Substitutions in a minibinder against a DUF6906 protein

The target is a DUF6906 domain-containing protein from Oscillospiraceae.

Target sequence: MKHGKNPTKAQKRIIAYYKLDPADWMVSKATDKQLCLVHRYTDKIRWIDMVRIEEPRKVKATKYA

Starting binder sequence: SSARRRFVRAMREAMKGDPNKAEMFLEGAEDLIERGDERKLEKYARHTLKRHFKRDPERARRVFREVRPLIKRAIAEKRRELAAQ

Folding the sequences together gives this model.
Amino acid sequence: MKHGKNPTKAQKRIIAYYKLDPADWMVSKATDKQLCLVHRYTDKIRWIDMVRIEEPRKVKATKYA
Amino acid sequence: SSARRRFVRAMREAMKGDPNKAEMFLEGAEDLIERGDERKLEKYARHTLKRHFKRDPERARRVFREVRPLIKRAIAEKRRELAAQ
């Protein structure tokens, strides 16, 4: 069967939140509550919850003491 | 299996800087060995090493050359094991 689509940028951040490597996973289904992931090499299926992830803030040089 | 153990050891050693990624790779690699899927395992190993050593592509290639024969032997050993069942 087809593996699905490459994850979008937002989906990659969700995948990384669960400590998975976004380069190894495809998104076969996306609902408002979950992503269905398929491993690119093993074909294993994994469901992960949608989480709201704010964009990472840039690390700034801080002048505070 | 000797080749399987050598493959596992070589990948753990190569990826000792990121043991969690090494173990995630090895979990998937063991599944591919159990299925006898040599082509997918070679691709997975090559891609994993390329990402792990992206600042040193010669090292990625060298490590893959070392592990590729171990992959082939581990798959061959597993296929013989399955044929004997």

All structures and effects on binding here are computed rather than measured, and reflect how a prediction model judges the interface.

1. Q: The starting design is the first parent sequence. Its Lys40, in helix 3, grazes target His3, Arg40, Tyr41 and Asp43. What does aspartate in place of Lys40 do? A: It is predicted to weaken binding. The aspartate brushes only target Tyr41, and binder Arg35 stops packing against target Thr42. A negative charge may sit poorly near target Asp43.

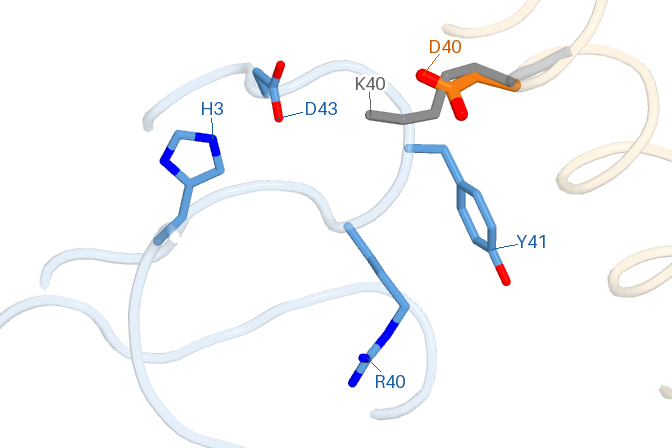
Aspartate (orange) in place of binder Lys40 (gray), with target His3, Arg40, Tyr41 and Asp43 in blue. These views use one predicted model apiece and draw its polar contacts as dashes; the discussion ignores those that don't recur across predictions.

2. Q: Binder Leu32, in helix 2, rests against target Tyr41 and Thr42. What follows from lysine in place of Leu32, with tyrosine in place of the lightly engaged Lys40? A: The mutant is far less likely to bind, by the model, and has no reliable placement on the target. Putting a charge in a packed site may be costly, though either substitution could be responsible.

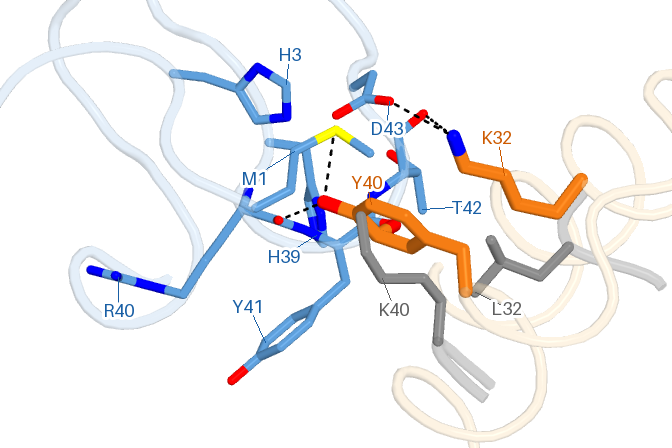
Tyrosine in place of binder Lys40 and lysine in place of Leu32, with target residues including Tyr41, Thr42 and Asp43.

3. Q: Binder Tyr44, in helix 3, lies against target His39 and Tyr41 and hydrogen-bonds to that histidine. How does histidine in place of Tyr44 fare alongside lysine in place of Leu32? A: The pair is predicted to weaken binding greatly. No dependable complex emerges, perhaps because two supports for target Tyr41 change at once.

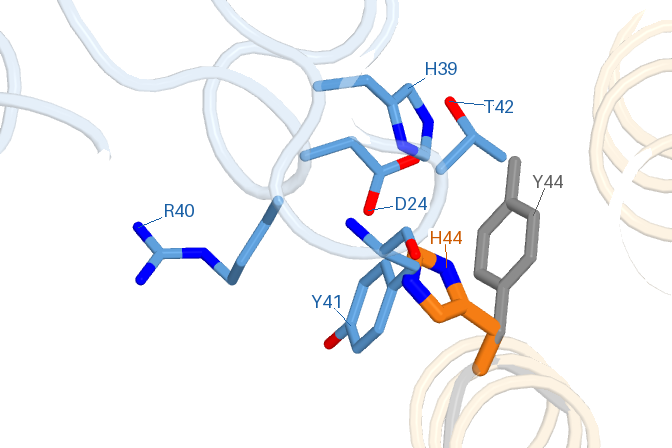
Histidine in place of binder Tyr44, overlaid on the parent's pose, with target Asp24, His39, Arg40, Tyr41 and Thr42.

4. Q: In binder helix 2, Gly28 skims target Thr42, while Arg35 packs against that threonine and hydrogen-bonds to its backbone. What about phenylalanine in place of both Gly28 and Arg35? A: By the model, binding is less likely. Binder Phe28 settles against target Trp25, His39 and Thr42, but binder Phe35 hardly reaches the threonine, and binder Tyr44 loses its bond to target His39. The added packing apparently fails to repay the lost hydrogen bonds.

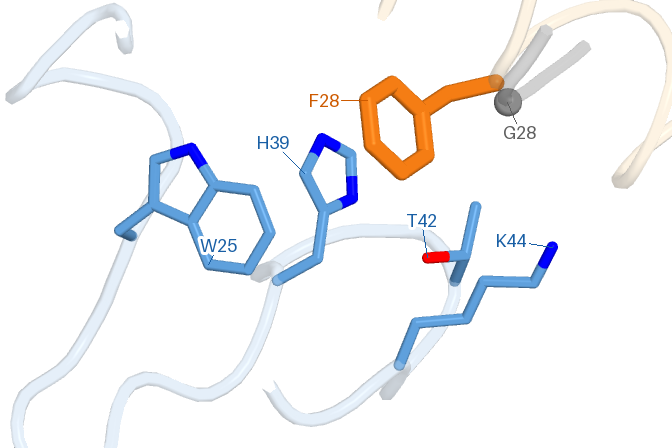
Phenylalanine in place of binder Gly28, with target Trp25, His39, Thr42 and Lys44.

5. Q: Binder Met24, in helix 2, just reaches target Lys19. What happens with serine in place of Met24 and lysine in place of Leu32, the neighbor of target Tyr41 and Thr42? A: Predicted binding is much weaker, and the model cannot place the binder with confidence. Lysine at binder position 32 is common to three such mutants and is the likely cause, although it is not tested alone.

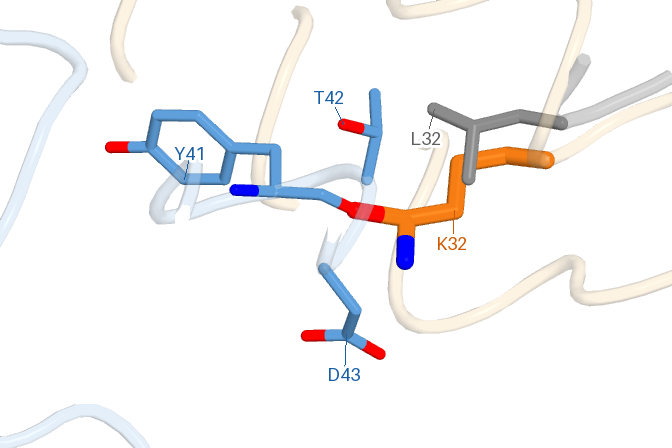
Lysine in place of binder Leu32, with target Tyr41, Thr42 and Asp43.

6. Q: In binder helix 3, His47 leans on target Tyr41, while Arg51 meets target Ala23 and forms a salt bridge with target Asp24. What do methionine in place of His47 and alanine in place of Arg51 do? A: They are predicted to weaken binding. The methionine keeps the tyrosine contact, but the alanine holds nothing steadily, and binder Arg35 loses its packing against target Thr42. Binder Lys21 gains salt bridges to target Asp21 and Asp24, seemingly too little compensation.

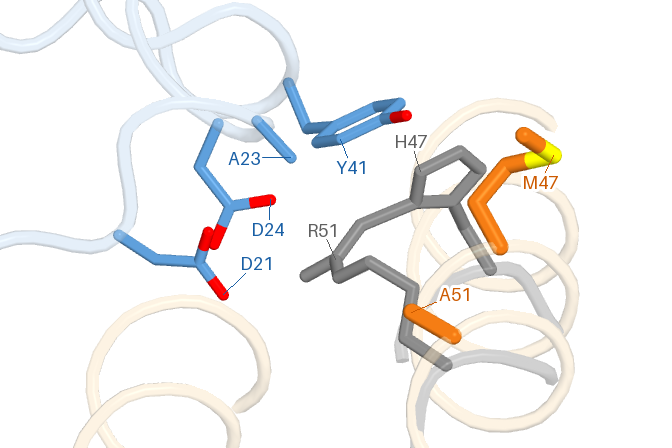
Alanine in place of binder Arg51 and methionine in place of His47, with target Asp21, Ala23, Asp24 and Tyr41.

7. Q: What is the effect of isoleucine in place of binder Met24, near target Lys19, with histidine in place of binder Tyr44, the hydrogen-bond partner of target His39? A: The model finds this mutant far less likely to bind. The isoleucine only grazes target Lys19 and Asp21. The new histidine still lies against target His39 and Tyr41 but makes no hydrogen bond, suggesting that tyrosine's reach and hydroxyl matter, though neither substitution is isolated.

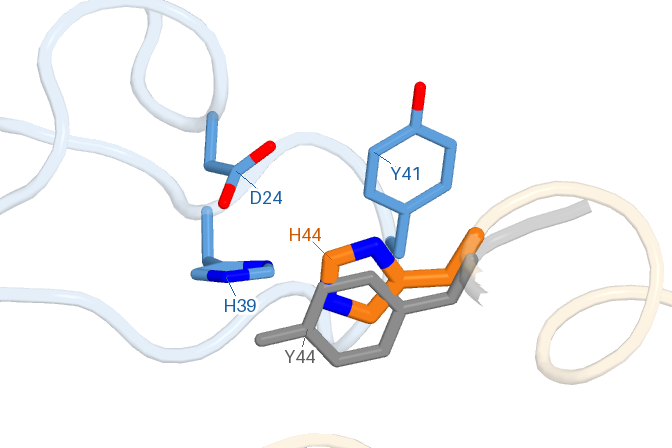
Histidine in place of binder Tyr44, with target Asp24, His39 and Tyr41.

8. Q: Binder Tyr44 engages target His39 and Tyr41, and binder Arg51 pairs with target Asp24. What comes of tryptophan in place of Tyr44 and glutamate in place of Arg51? A: Binding is predicted to weaken sharply. There is no trustworthy arrangement to inspect, but the larger ring may fit badly, and glutamate may repel target Asp24.

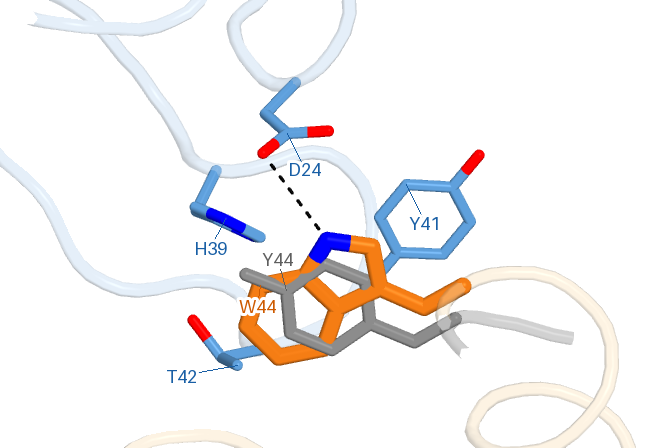
Tryptophan in place of binder Tyr44, with target Asp24, His39, Tyr41 and Thr42.

9. Q: Binder Leu32 and Arg35 both press against target Thr42. How do proline in place of Leu32 and asparagine in place of Arg35 fare? A: The mutant is less likely to bind, by the model. The proline keeps target Thr42 but loses Tyr41, and the asparagine has no lasting contact. New packing, of binder Lys21 and Met24 against target Asp21 and binder Lys40 against target Thr42, seems insufficient. Proline may also strain the helix.

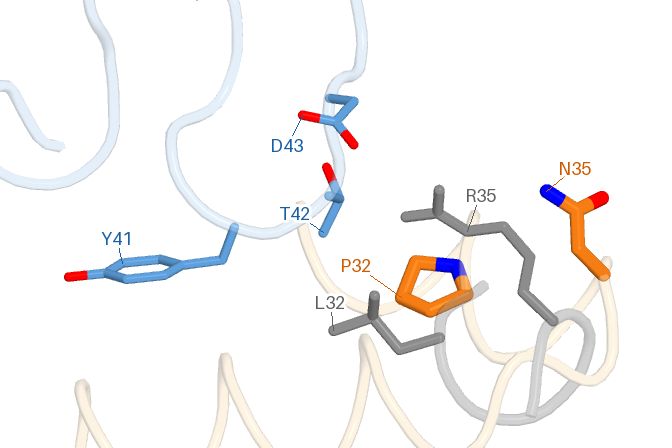
Proline in place of binder Leu32 and asparagine in place of Arg35, with target Tyr41, Thr42 and Asp43.

10. Q: Binder Leu32 spans target Tyr41 and Thr42. What does valine in place of Leu32 do on its own? A: It is predicted to weaken binding. Valine packs against only the threonine, so being hydrophobic is probably not enough without the length to reach the tyrosine.

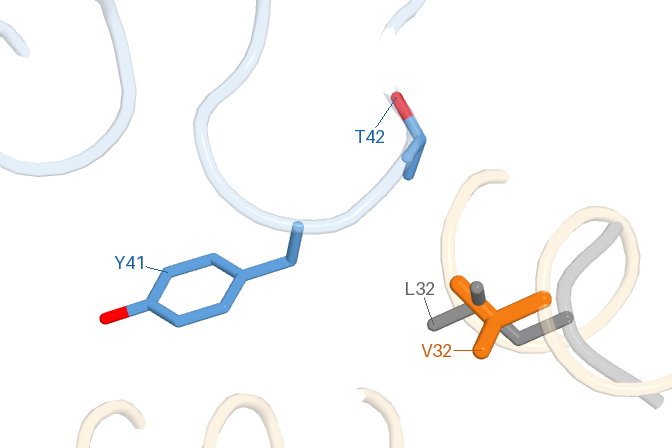
Valine in place of binder Leu32, with target Tyr41 and Thr42.

11. Q: What about leucine in place of binder Arg51, which contacts target Ala23 and Asp24? A: Binding becomes less likely, by the model. Leucine merely brushes target Ala23 and cannot form a salt bridge. Binder Lys21 now pairs with target Asp21 and Asp24, and binder His47 meets target Ala23, yet these apparently cannot replace the arginine's charge and reach.

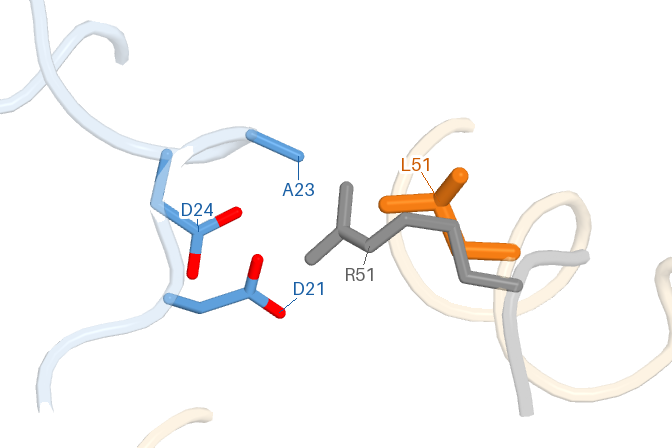
Leucine in place of binder Arg51, with target Asp21, Ala23 and Asp24.

12. Q: Binder His47 sits against target Tyr41. What follows from glutamine in place of His47? A: Predicted binding is about the same, and the starting design remains the parent sequence. Glutamine packs against the same tyrosine, suggesting that this contact needs no ring on the binder's side.

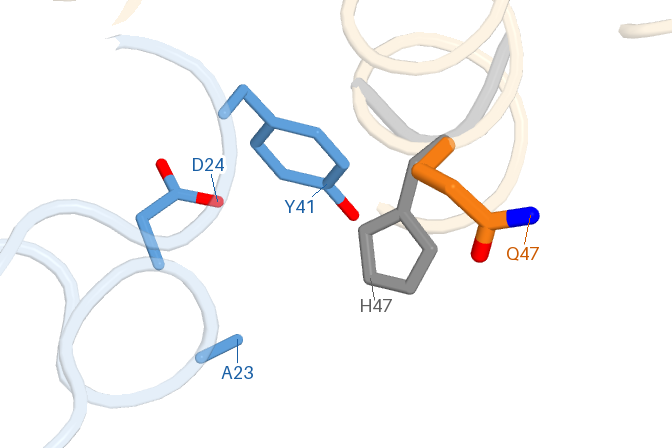
Glutamine in place of binder His47, with target Ala23, Asp24 and Tyr41.

13. Q: Binder Met24 makes only glancing contact with target Lys19. What does glutamine in place of Met24 do? A: It is predicted to strengthen binding, and this mutant becomes the parent sequence. The glutamine hydrogen-bonds to the backbone of target Lys19, and binder Lys21 gains packing against target Asp21. An amide probably suits the polar backbone of this loop better than methionine does.

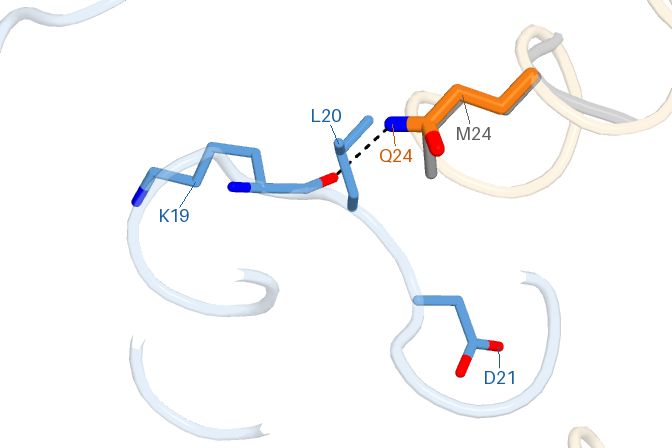
Glutamine in place of binder Met24, with target Lys19, Leu20 and Asp21.

14. Q: Binder Asp18, in a loop, has no stable target contact, and binder Gly28 skims target Thr42. What happens with asparagine in place of Asp18 and alanine in place of Gly28? A: The mutant is more likely to bind, by the model, and both substitutions join the parent sequence. The asparagine stays unengaged, the alanine lightly touches target His39 and Thr42, and binder Tyr44 switches its hydrogen bond from target His39 to Asp24. Alanine may steady helix 2, but the two contributions cannot be separated.

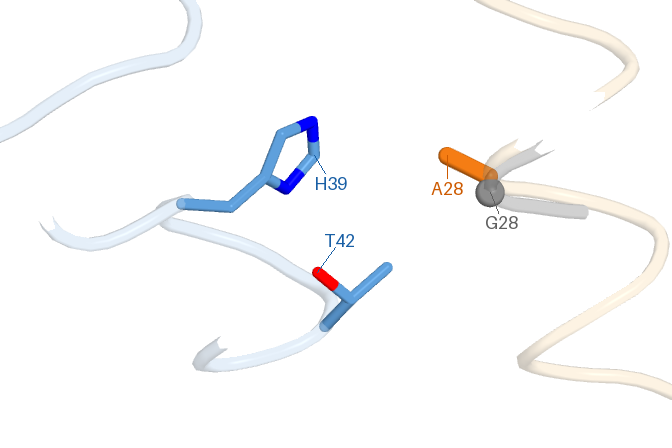
Alanine in place of binder Gly28, with target His39 and Thr42.

15. Q: Binder Ala28 now grazes target His39 and Thr42. How does asparagine in place of Ala28 fare? A: It is predicted to weaken binding. Asparagine packs against both residues and hydrogen-bonds to the histidine, but binder Lys21 loses its packing and salt bridge with target Asp21, and binder Tyr44 loses its bond to target Asp24. A larger side chain here may gain local contacts at its neighbors' expense.

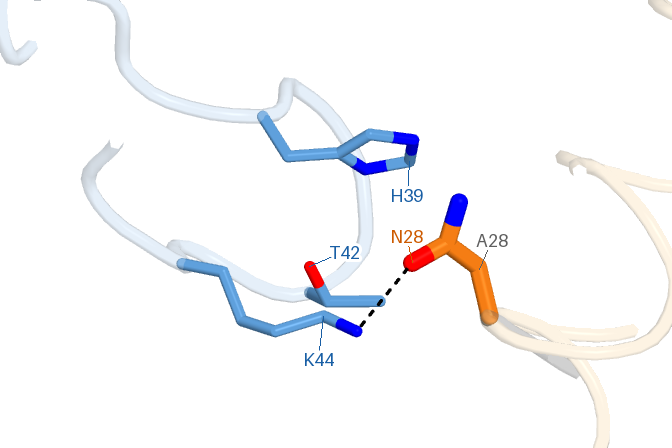
Asparagine in place of binder Ala28, with target His39, Thr42 and Lys44.

16. Q: Binder Lys43, in helix 3, lies along target Tyr41, while binder Lys78, in helix 4, has no regular target contact. What do methionine in place of Lys43 and arginine in place of Lys78 do? A: The mutant is about as likely to bind, by the model, so the parent sequence stays. The methionine only brushes the tyrosine and the arginine remains unengaged, hinting that this packing contributes little.

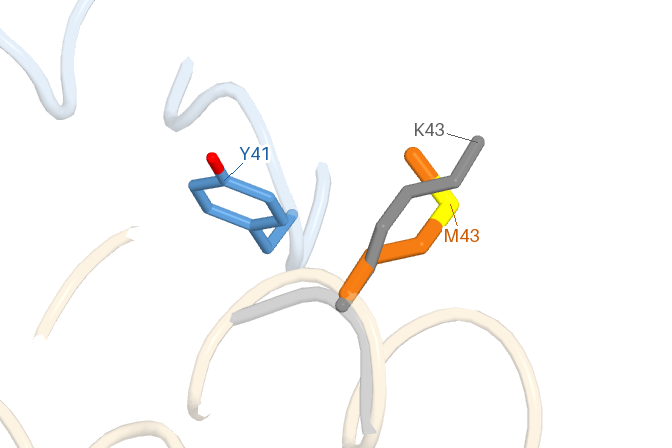
Methionine in place of binder Lys43, with target Tyr41.

17. Q: Binder Gln24 bonds to the backbone of target Lys19, while binder Arg61, in helix 4, has no steady target partner. What comes of methionine in place of Gln24 and lysine in place of Arg61? A: The pair is predicted to weaken binding. The methionine packs against target Lys19 and Asp21 without the hydrogen bond, and binder Lys21 loses its salt bridge to target Asp21. The new lysine is unengaged, so the return to methionine is the likelier cause.

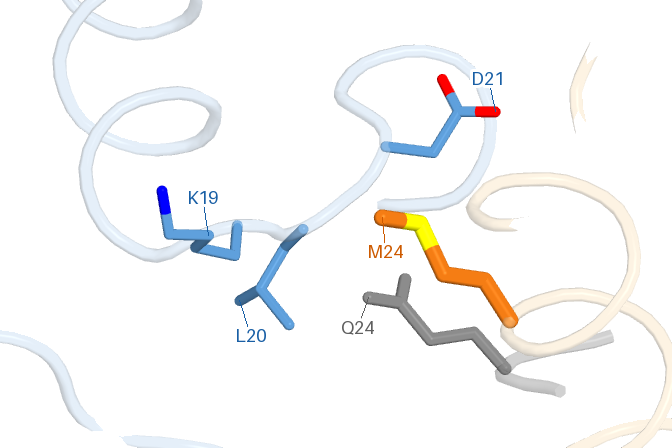
Methionine in place of binder Gln24, with target Lys19, Leu20 and Asp21.

18. Q: Binder Lys78 holds no target residue consistently. What does arginine in place of Lys78 do alone? A: Predicted binding is essentially unchanged, and the substitution is not kept. Arginine preserves the charge and likewise finds no target partner, which probably explains the result.

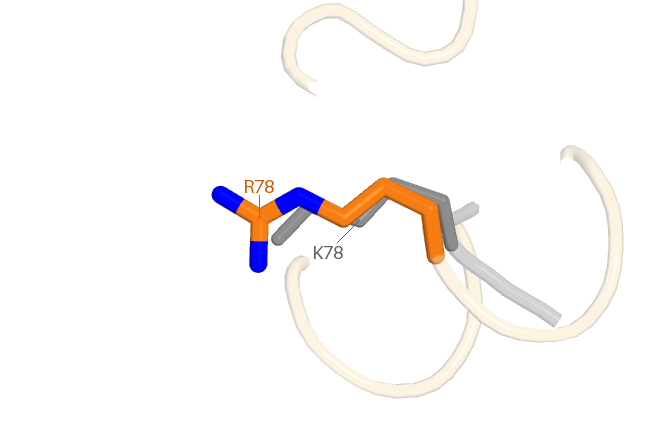
Arginine in place of binder Lys78, with no target residue near enough to draw.

19. Q: Binder Lys43 rests on target Tyr41. What does methionine in place of Lys43 do alone? A: By the model, binding is about equally likely, and the parent sequence is retained. Contact with the tyrosine becomes faint, so close packing from this position appears dispensable.

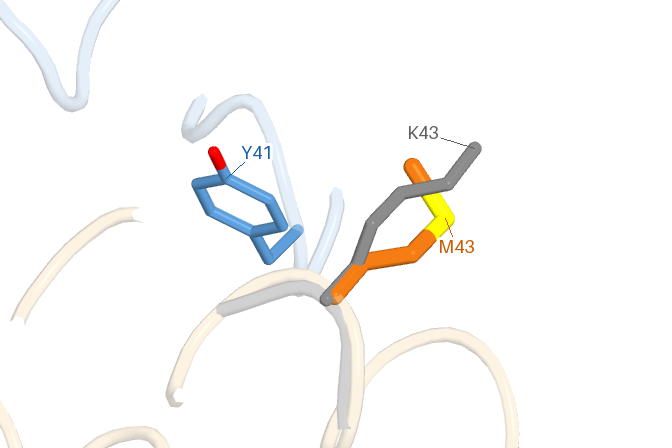
Methionine in place of binder Lys43, beside target Tyr41.

The best design overall carries asparagine in place of Asp18, glutamine in place of Met24 and alanine in place of Gly28. It is more likely to bind than the start, by the model, and its interface is predicted with confidence.

Final binder sequence: SSARRRFVRAMREAMKGNPNKAEQFLEAAEDLIERGDERKLEKYARHTLKRHFKRDPERARRVFREVRPLIKRAIAEKRRELAAQ

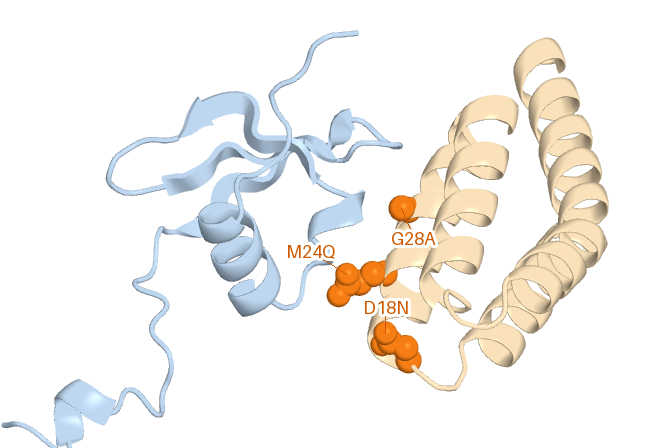
The final complex, with the target pale blue, the binder pale orange and side chains that differ from the start as orange spheres.

The predictions favor a binder whose helices 2 and 3 engage two target stretches, Lys19 to Asp24 and His39 to Lys44. For the first, they favor positive side chains at binder positions 21 and 51, facing target Asp21 and Asp24, and glutamine at binder position 24 to bond with the backbone of target Lys19. For the second, they favor the hydrophobic reach of binder Leu32 across target Tyr41 and Thr42, with binder Arg35 bonding to the threonine's backbone. Binder Asp31 pairs with target Lys44, though no mutant tests it. Binder Tyr44 links the stretches, packing against target His39 and Tyr41 while hydrogen-bonding to target Asp24.

On the binder, position 28 seems best kept small, while 43 tolerates methionine and 47 glutamine. The predictions argue against aspartate at 40, shortening Leu32 and removing the positive charge at 51. From combined substitutions only, they also discourage lysine at 32 and replacing Arg35 or Tyr44.